# A nanobody against the strand and helices of YoeB

The surface covered by this binder took in part of a β-sheet, a short loop and the neighbouring helices, with a mixture of aromatic, aliphatic and charged side chains. It belonged to YoeB, a putative mRNA interferase from Bacteroidota, of which the sequence used here may represent one domain.

Target sequence: MIFEIDYTFEALEDIEKLKNTGNKVVLKKLFSLIQELKHHPETGTGKPERLKHYQQNTWSRRIDKKNRLVYLIDGTKIVVTILGAYGHYGDK

Starting nanobody: QVQLVESGGGLVQAGGSLRLSCAASGFTVPPNVVAWYRQAPGKQRELVAAIYRGGSQRYADFVKGRFTISRGNAKNTVYLQMNSLSVEDTAVYYCATLMGGSEDDIGLYWGQGTQVTVSS

Here is the predicted structure of the unmutated complex.
């Protein structure tokens, strides 16, 4: 099963922020995580974690020490929506 | 090497229409997203519209149904149809793409921009 990846406006802005830092290691990790989400969105690297305070099927993975990838899994439509990629989304 | 070329900008009277084109080359696979951004003098660049590889579309709130993003029959062209233009739409319009081709390609790639000027 291969998931289609969708992005919110906020997620696109977050990716631009990461690119503007010039940190290619972070960008390579982000790419690697997105490739994993296409195939196995609930398992893999970056310590996948279901975010219990969201009602929808929302997950987090670590990009690095400072940044989290937050995404919504829709198993019916076979789509993963990236919600954020910069900082700790929806908290600090 | 990925290249994005915008065209279709120009001078138009308020209430008028323009169709912007973004021609893309150098892709080995279709990009995950193609977006239009704009930047007015003295303002930050802002997202206008995006179209995803799966066909879904998203628009900024200020668009309010006036603009439509679409793909052309050729895979490498994305359009922005802009109707009911006002002076506030005056800006340089950029297309951008989010690559999904390789580890080194993640991120937004930008065209050089095309000027849109709306006169009252």
């Amino acid at each position: 099963m291969i998931f289609e990846i969708d992005y919110t406006f906020e997620a696109l802005e977050d990716i631009e922020k990461l690119k503007n830092t010039g940190n290619k290691v972070v960008l390579k990790k982000l790419f690697s995580l997105i490739q994993e989400l296409k195939h196995h969105p609930e398992t893999g690297t970056g310590k996948p974690e279901r975010l219990k305070h969201y009602q929808q099927n929302t997950w987090s993975r670590r990009i690095d020490k400072k940044n989290r990838l937050v995404y919504l899994i829709d198993g019916t439509k076979i789509v993963v929506t990236i919600l954020g990629a910069y900082g700790h989304y929806g908290d600090k | 090497q990925v290249q994005l070329v915008e065209s279709g900008g120009g001078l138009v009277q308020a209430g008028g229409s323009l169709r912007l084109s973004c021609a893309a080359s150098g892709f080995t696979v279709p990009p995950n997203v193609v977006a239009w951004y704009r930047q007015a003098p003295g303002k930050q660049r802002e997202l206008v519209a995006a179209i995803y590889r799966g066909g879904s579309q998203r628009y900024a709130d200020f668009v309010k149904g006036r603009f439509t993003i679409s793909r052309g029959n050729a895979k490498n062209t994305v359009y922005l149809q802009m109707n009911s233009l006002s002076v506030e739409d005056t800006a340089v319009y950029y297309c951008a793409t989010l690559m999904g081709g390789s580890e080194d390609d993640i991120g937004l790639y930008w065209g050089q921009g095309t000027q849109v000027t709306v006169s009252s």

All structures and changes in binding described here were predicted by a computational model, and none was observed experimentally. Each round edited the parent sequence, meaning the best design up to that point, and was judged against it. Numbering runs sequentially along each chain rather than following an antibody scheme. Edits always refer to the binder, whose three variable loops are CDR1, CDR2 and CDR3.

## The CDR2 and CDR3 loops

Round 1 combined Ser56→Tyr in CDR2 with Ser102→Phe in CDR3. Neither serine had assignable contacts, because the starting nanobody could not be placed reliably on the target. The predicted effect was negative. The variant's placement was also uncertain, so there was no structural explanation for why two added rings did harm.

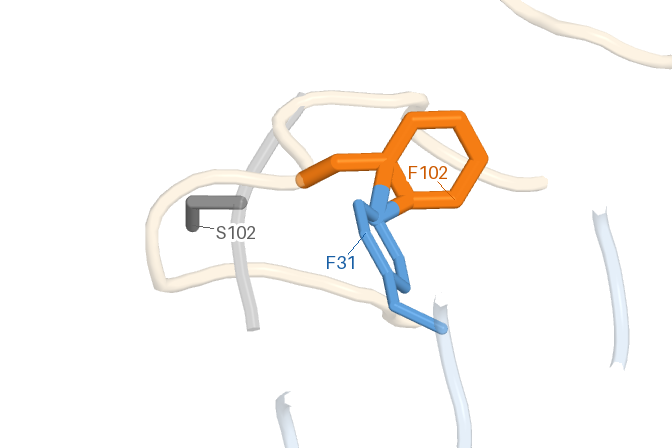
Ser102→Phe near target Phe31, with the old binder laid onto the new pose, the old side chain gray, the new one orange and the target blue. Dashes in these pictures mark polar contacts in a single prediction; the description keeps to bonds found in a majority of the models.

Round 2 tried Arg53→Tyr alone, exchanging a CDR2 charge with no known partner for an aromatic ring. The predicted effect was neutral, and the starting design remained the parent sequence. The nanobody still had no dependable position on the target.

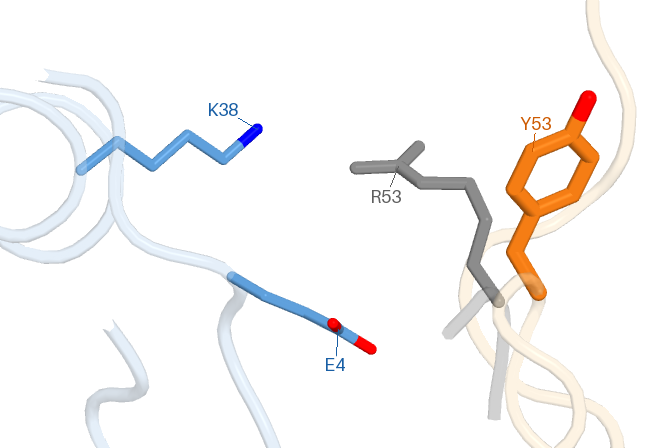
Arg53→Tyr, with target Glu4 and Lys38.

In round 3, Arg58→Tyr in CDR2 and Glu103→Gln in CDR3 removed two charges whose contacts were likewise unknown. Together they had a negative predicted effect and were dropped. With the complex still undefined, contacts could not explain the loss.

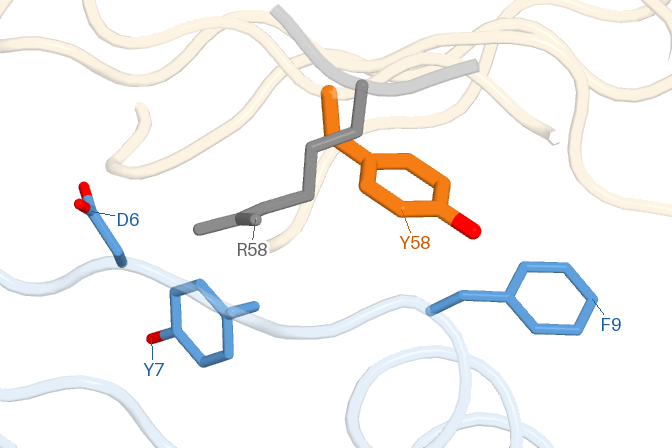
Arg58→Tyr, with target Asp6, Tyr7 and Phe9.

Round 4 replaced two CDR2 tyrosines, neither with an established partner, through Tyr52→Gln and Tyr59→Phe. The predicted effect was positive, and this variant became the parent sequence.

The nanobody now adopted a credible pose. Its Gln52 lay against target Asp6 and Tyr7, hydrogen bonding to Asp6 and to the backbone of Tyr7, while its Phe59 only grazed target Phe9. A glutamine amide can both donate and accept hydrogen bonds, which plausibly suited an exposed strand bearing an acid. That made Gln52 the likelier contributor, although the two edits were never separated.

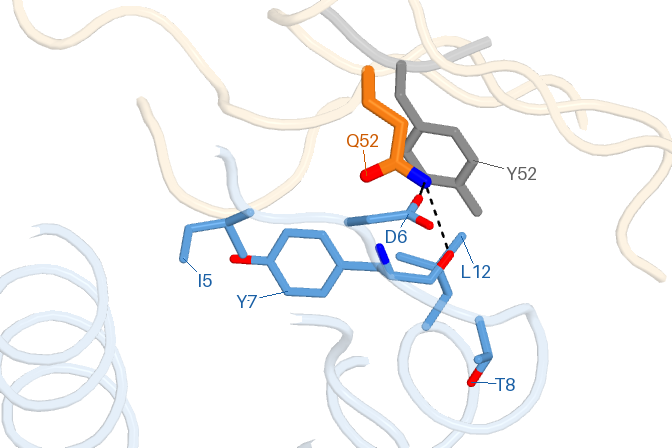
Tyr52→Gln, with target Ile5, Asp6, Tyr7, Thr8 and Leu12.

## Around target Asp6 and Phe9

Round 5 revisited both positions with Gln52→Glu and Phe59→Tyr, altering the amide bonded to the target strand and the ring that brushed target Phe9. The predicted effect was strongly negative, and the pose became unreliable. Glutamate has nearly the shape of glutamine, but its charged side chain cannot donate a hydrogen bond and would probably repel target Asp6. The restored tyrosine may also have played a part.

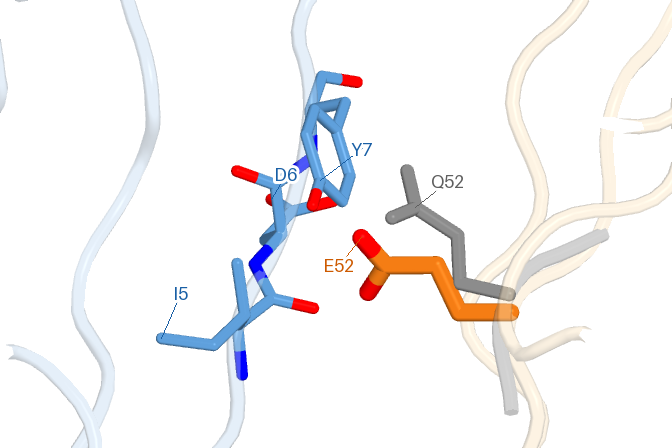
Gln52→Glu laid onto the earlier pose, with target Ile5, Asp6 and Tyr7.

Arg53→Asn and Arg58→Asn made up round 6. Binder Arg53 had no consistent partner, whereas Arg58 formed a salt bridge with target Asp6, hydrogen bonded to the Tyr7 backbone and lay along Tyr7, Thr8 and Phe9. The pair's predicted effect was negative.

Asn58 kept the backbone bond and the contact with target Phe9 but lost the salt bridge. Binder Gln52 also lost its bond to target Asp6, and binder Asn32 parted from target Tyr7. The shorter, neutral side chains may have loosened the whole polar network.

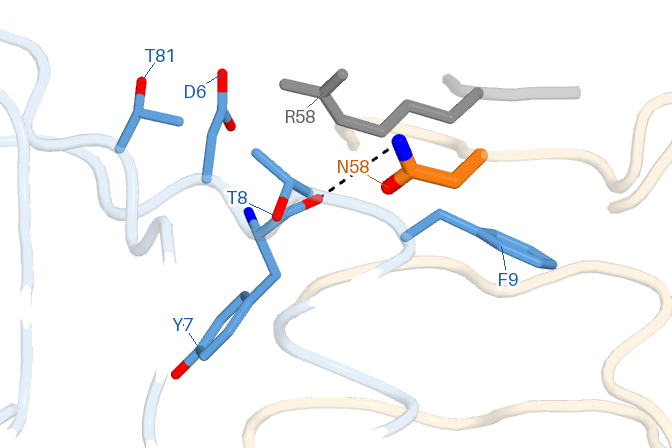
Arg58→Asn, with target Asp6, Tyr7, Thr8, Phe9 and Thr81.

Round 7 paired Arg58→Tyr with Asp105→Trp in CDR3. Both old residues made salt bridges, Arg58 to target Asp6 and Asp105 to target Lys19. The effect on predicted binding was negative. No trustworthy pose remained, perhaps because the two rings could not make up for losing both charge pairs at once.

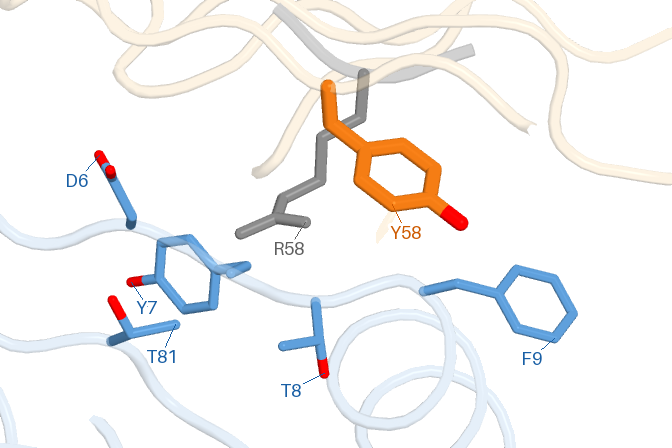
Arg58→Tyr, with target Asp6, Tyr7, Thr8, Phe9 and Thr81.

In round 8, Arg58→Tyr came with Ala50→Trp in CDR2. The arginine lay along the target from Asp6 to Phe9, and the alanine just reached target Phe9 and Leu12. A large negative effect was predicted, and the binder could no longer be placed with confidence. A light contact need not mean spare room, and tryptophan may have been too bulky for the space around the alanine's methyl group.

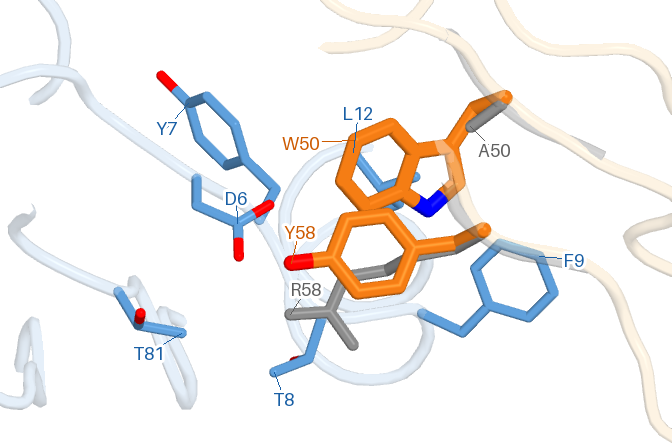
Arg58→Tyr and Ala50→Trp laid onto the earlier pose, with target Asp6, Tyr7, Phe9 and Leu12.

## The target's helices

Round 9 joined Ala50→Trp to Leu108→Asp in CDR3. Ala50 still skimmed target Phe9 and Leu12, and Leu108 rested on target Glu16 and Lys19. The predicted effect was negative, so the parent sequence from round 4 stood. The variant gave no reliable contacts to inspect. Aspartate could have removed useful nonpolar surface and repelled target Glu16, but crowding by the tryptophan was also possible.

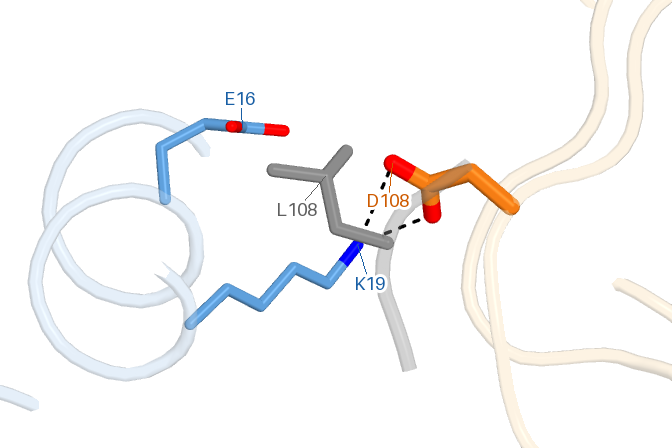
Leu108→Asp, with target Glu16 and Lys19.

Round 10 introduced Pro31→Arg in CDR1 and Ile106→Trp in CDR3. The proline had no lasting contact, and the isoleucine leaned on target Phe31. This pair had a positive predicted effect, and both edits entered the parent sequence.

Trp106 spread across target Ile15, Leu30, Phe31 and Ile34, while binder Arg31 found no regular partner at this stage. Elsewhere, binder Arg53, Leu98 and Glu103 met target Glu4, Tyr7 and Lys28 respectively, and binder Val29 and Asn32 left target Phe31 and Tyr7. The broad indole ring probably covered the hydrophobic helical surface better than isoleucine had, though a contribution from the CDR1 edit could not be excluded.

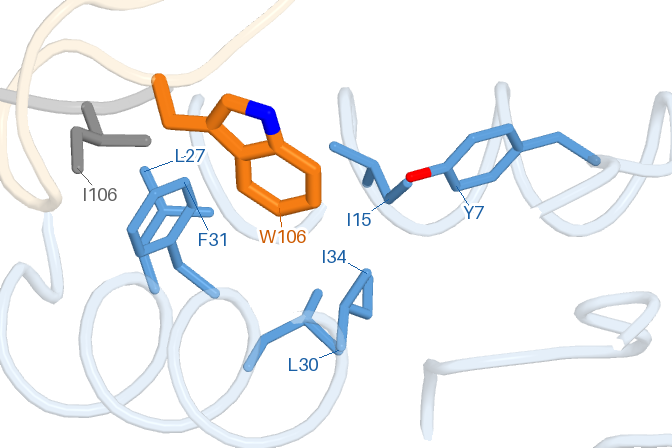
Ile106→Trp, with target Tyr7, Ile15, Leu27, Leu30, Phe31 and Ile34.

## The patch at target Tyr7, Phe9 and Leu12

Round 11 made Ala50→Arg and Arg58→Lys. In the new parent sequence, Ala50 lightly touched target Phe9, and Arg58 lay against that ring without its earlier salt bridge. The predicted effect was sharply negative. Arg50 made only glancing contact with target Tyr7, Thr8 and Phe9, and Lys58 held nothing consistently. A long, charged side chain may have fitted poorly at position 50, with the lost packing at position 58 adding to the cost.

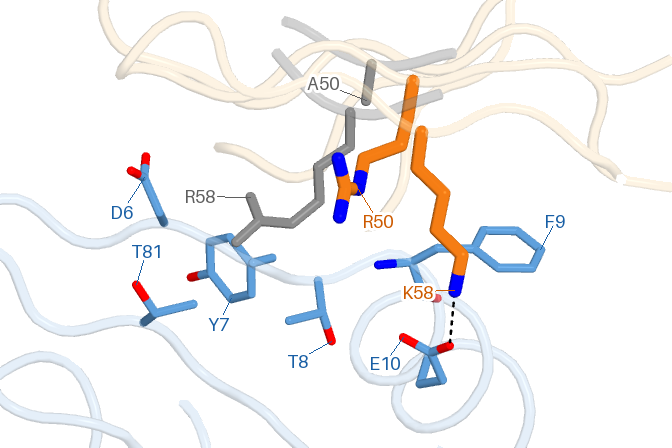
Arg58→Lys and Ala50→Arg, with target Asp6, Tyr7, Thr8, Phe9 and Glu10.

Round 12 combined Ala35→Arg in CDR1 with Gln52→Asp. Ala35 had faint contact with target Leu12, while Gln52 sat against target Asp6 and Tyr7 and hydrogen bonded to the former. The predicted effect was large and negative, leaving no convincing pose. As in round 5, an acid had replaced the amide facing target Asp6, which again suggested repulsion. An arginine beside the target's leucine could have been damaging too.

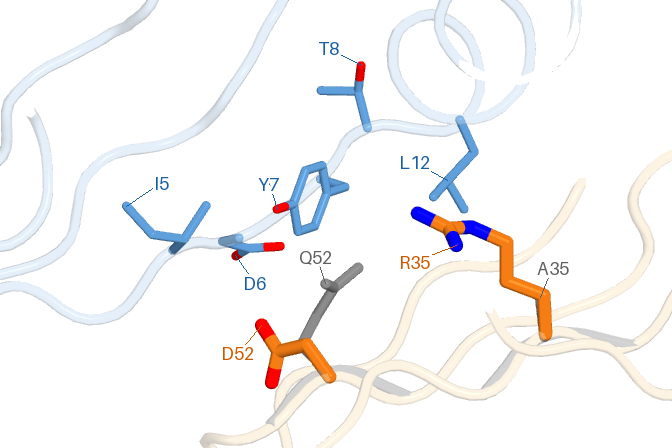
Gln52→Asp and Ala35→Arg laid onto the earlier pose, with target Asp6, Tyr7 and Leu12.

Round 13 tested Arg58→Tyr by itself, replacing a side chain whose only partner was target Phe9. The predicted effect was essentially nil, and the parent sequence kept its arginine. Tyr58 also lay against target Phe9, and binder Val33 gained contact with target Leu12. Either side chain could apparently cover the ring. This cast suspicion on the companion edits in rounds 3, 7 and 8, but only tentatively, because those rounds had different parent sequences.

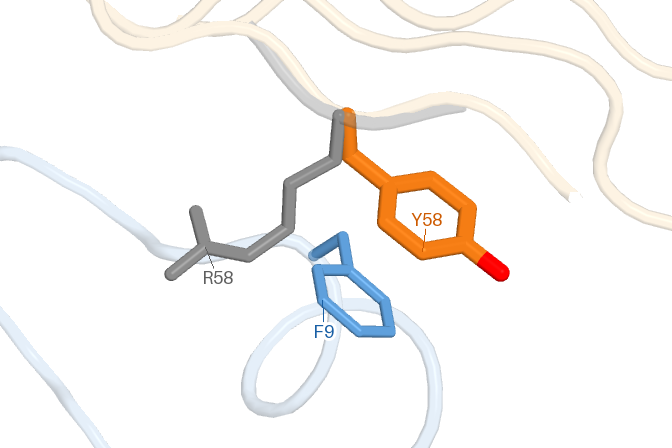
Arg58→Tyr beside target Phe9, with the old binder laid onto the new pose.

In round 14 the edits were Ala35→Leu, at the fringe of target Leu12, and Arg58→Ser, against target Phe9. Their predicted effect was strongly negative.

Leu35 pressed on target Leu12, and Ser58 still reached target Phe9. Binder Arg53 even gained a salt bridge to target Asp6, and binder Ala60 a contact with target Phe9. However, binder Gln52 lost its bond to target Asp6 and its packing against Tyr7, and binder Glu103 left target Lys28. The binder seemed to have shifted, gaining contacts worth less than those it gave up.

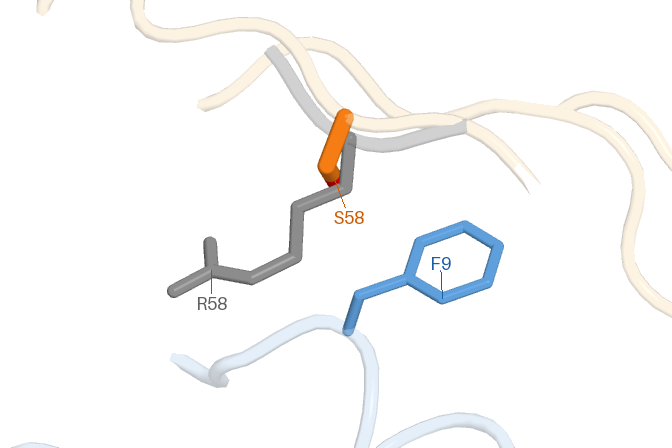
Arg58→Ser beside target Phe9, with the old binder laid onto the new pose.

Round 15 brought Ala50→Tyr together with Leu98→Ile in CDR3. The alanine grazed target Phe9, and the leucine rested on target Tyr7. A strongly negative effect was predicted, and neither edit was kept.

Tyr50 packed against target Phe9 and Ile98 against target Tyr7 and Leu12, while binder Gln52 slipped off target Tyr7. These contacts did not account for so large a loss. Still, every variant that enlarged position 50 had fared worse, which was consistent with limited room, although each carried a second edit.

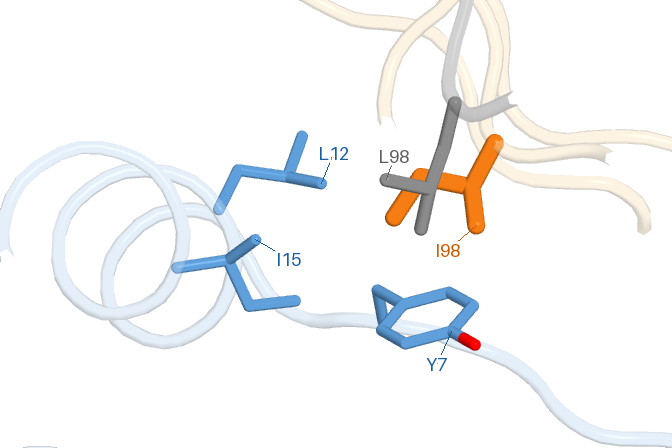
Leu98→Ile, with target Tyr7, Leu12 and Ile15.

## CDR3 on the helices and CDR2 on the strand

Round 16 made the single edit Leu108→Phe, at a residue then lying against target Glu16. Its predicted effect was positive, and it was carried into the parent sequence. Phe108 contacted target Leu12, Ile15 and Lys19. Binder Trp106 gained a hydrogen bond to the backbone of target Leu27, while binder Glu103 lost touch with target Lys28. Here the gain belonged to one edit, most likely because the larger ring reached nonpolar surface that leucine had missed.

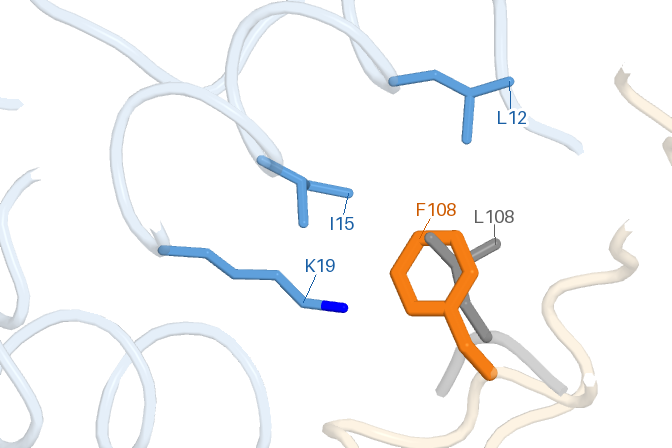
Leu108→Phe beside target Leu12, Ile15 and Lys19, with the old binder laid onto the new pose.

Round 17 tried Ser102→Leu, where the serine only brushed target Phe31. The predicted effect was neutral, so serine stayed. Leu102 made fuller contact with target Phe31, but binder Glu103 lost its own. Binder Trp106 picked up target Lys19 and Lys28 while giving up Ile15 and the bond to Leu27. The gains and losses appeared to cancel.

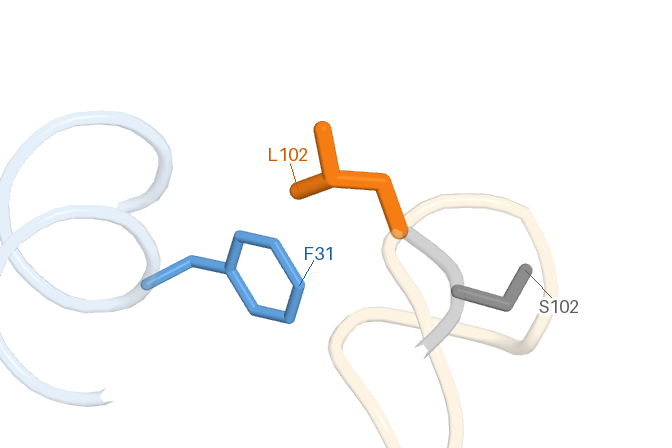
Ser102→Leu, with target Phe31.

Round 18 paired Gly54→Ser in CDR2 with Asp104→Gly in CDR3. Gly54 had marginal contact with target Asp6, and Asp104 had no stable partner. The predicted effect was positive, and both edits were kept.

Ser54 hydrogen bonded to target Asp6 through its own backbone, so the serine may have helped by steadying the loop. Binder Leu98 gained target Phe31 as binder Glu103 lost it, and Trp106 exchanged target Ile15 and the Leu27 bond for Lys28. A flexible glycine might have let CDR3 resettle, but the two contributions could not be told apart.

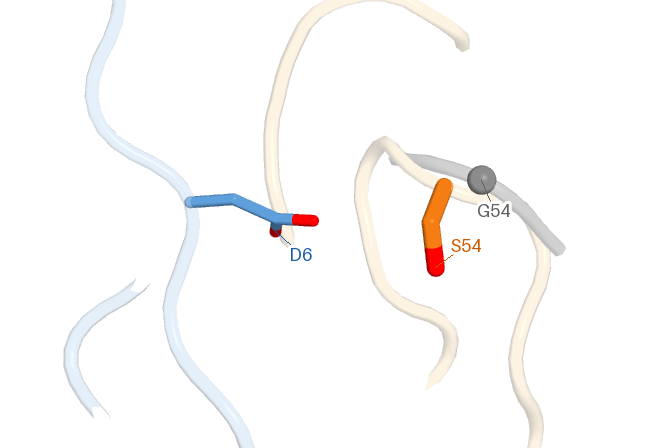
Gly54→Ser, with target Asp6.

## The whole interface

The best design overall came from round 18: QVQLVESGGGLVQAGGSLRLSCAASGFTVPRNVVAWYRQAPGKQRELVAAIQRSGSQRFADFVKGRFTISRGNAKNTVYLQMNSLSVEDTAVYYCATLMGGSEGDWGFYWGQGTQVTVSS

It carried Pro31→Arg, Tyr52→Gln, Gly54→Ser, Tyr59→Phe, Asp104→Gly, Ile106→Trp and Leu108→Phe. Relative to the start, their combined predicted effect was strongly positive, and the interface was modelled with confidence. In this complex, binder Arg31, Arg58 and Asp105 formed salt bridges with target Glu4, Glu10 and Lys19 respectively. The nanobody's framework contributed too: Leu47 lay on target Phe9, Leu12 and Glu13, and Arg45 paired with target Glu16, though close to the like charge of Lys19.

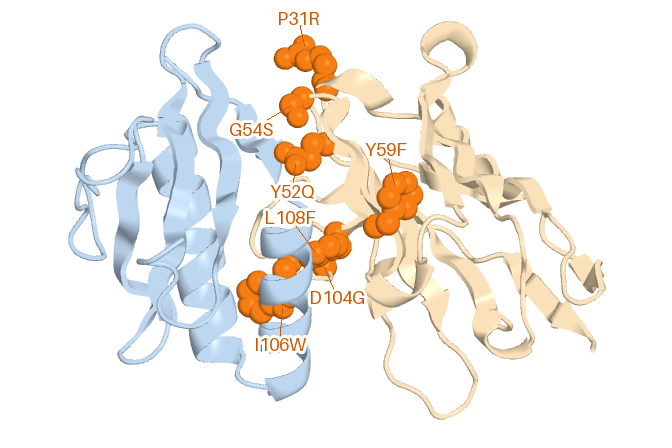
The final complex, with the target pale blue, the binder pale orange and side chains that differ from the start as orange spheres.

Along the target's strand, the predictions favored hydrogen bonding to Asp6, supplied by a neutral amide at binder position 52 and the backbone of positions 53 and 54. On the helices they favored large aromatic side chains, with tryptophan at 106 against target Leu27 and Phe31 and phenylalanine at 108 against target Ile15 and Lys19. Only the gain at 108 was isolated by a single edit. Between these regions, the preferred design kept nonpolar residues at binder positions 33, 47 and 98, and position 58 accepted either arginine or tyrosine over target Phe9. Complementary charges surrounded this core.

The predictions disfavored variants with an acid at binder position 52 or 108, a larger residue in place of Ala35 or Ala50, a short side chain at 58, or both salt bridges at 58 and 105 removed. Each of these warnings came from paired edits. Taken together, they suggested keeping the two alanines small, preserving the hydrogen bonds to the strand, and placing aromatic bulk where CDR3 met the helices.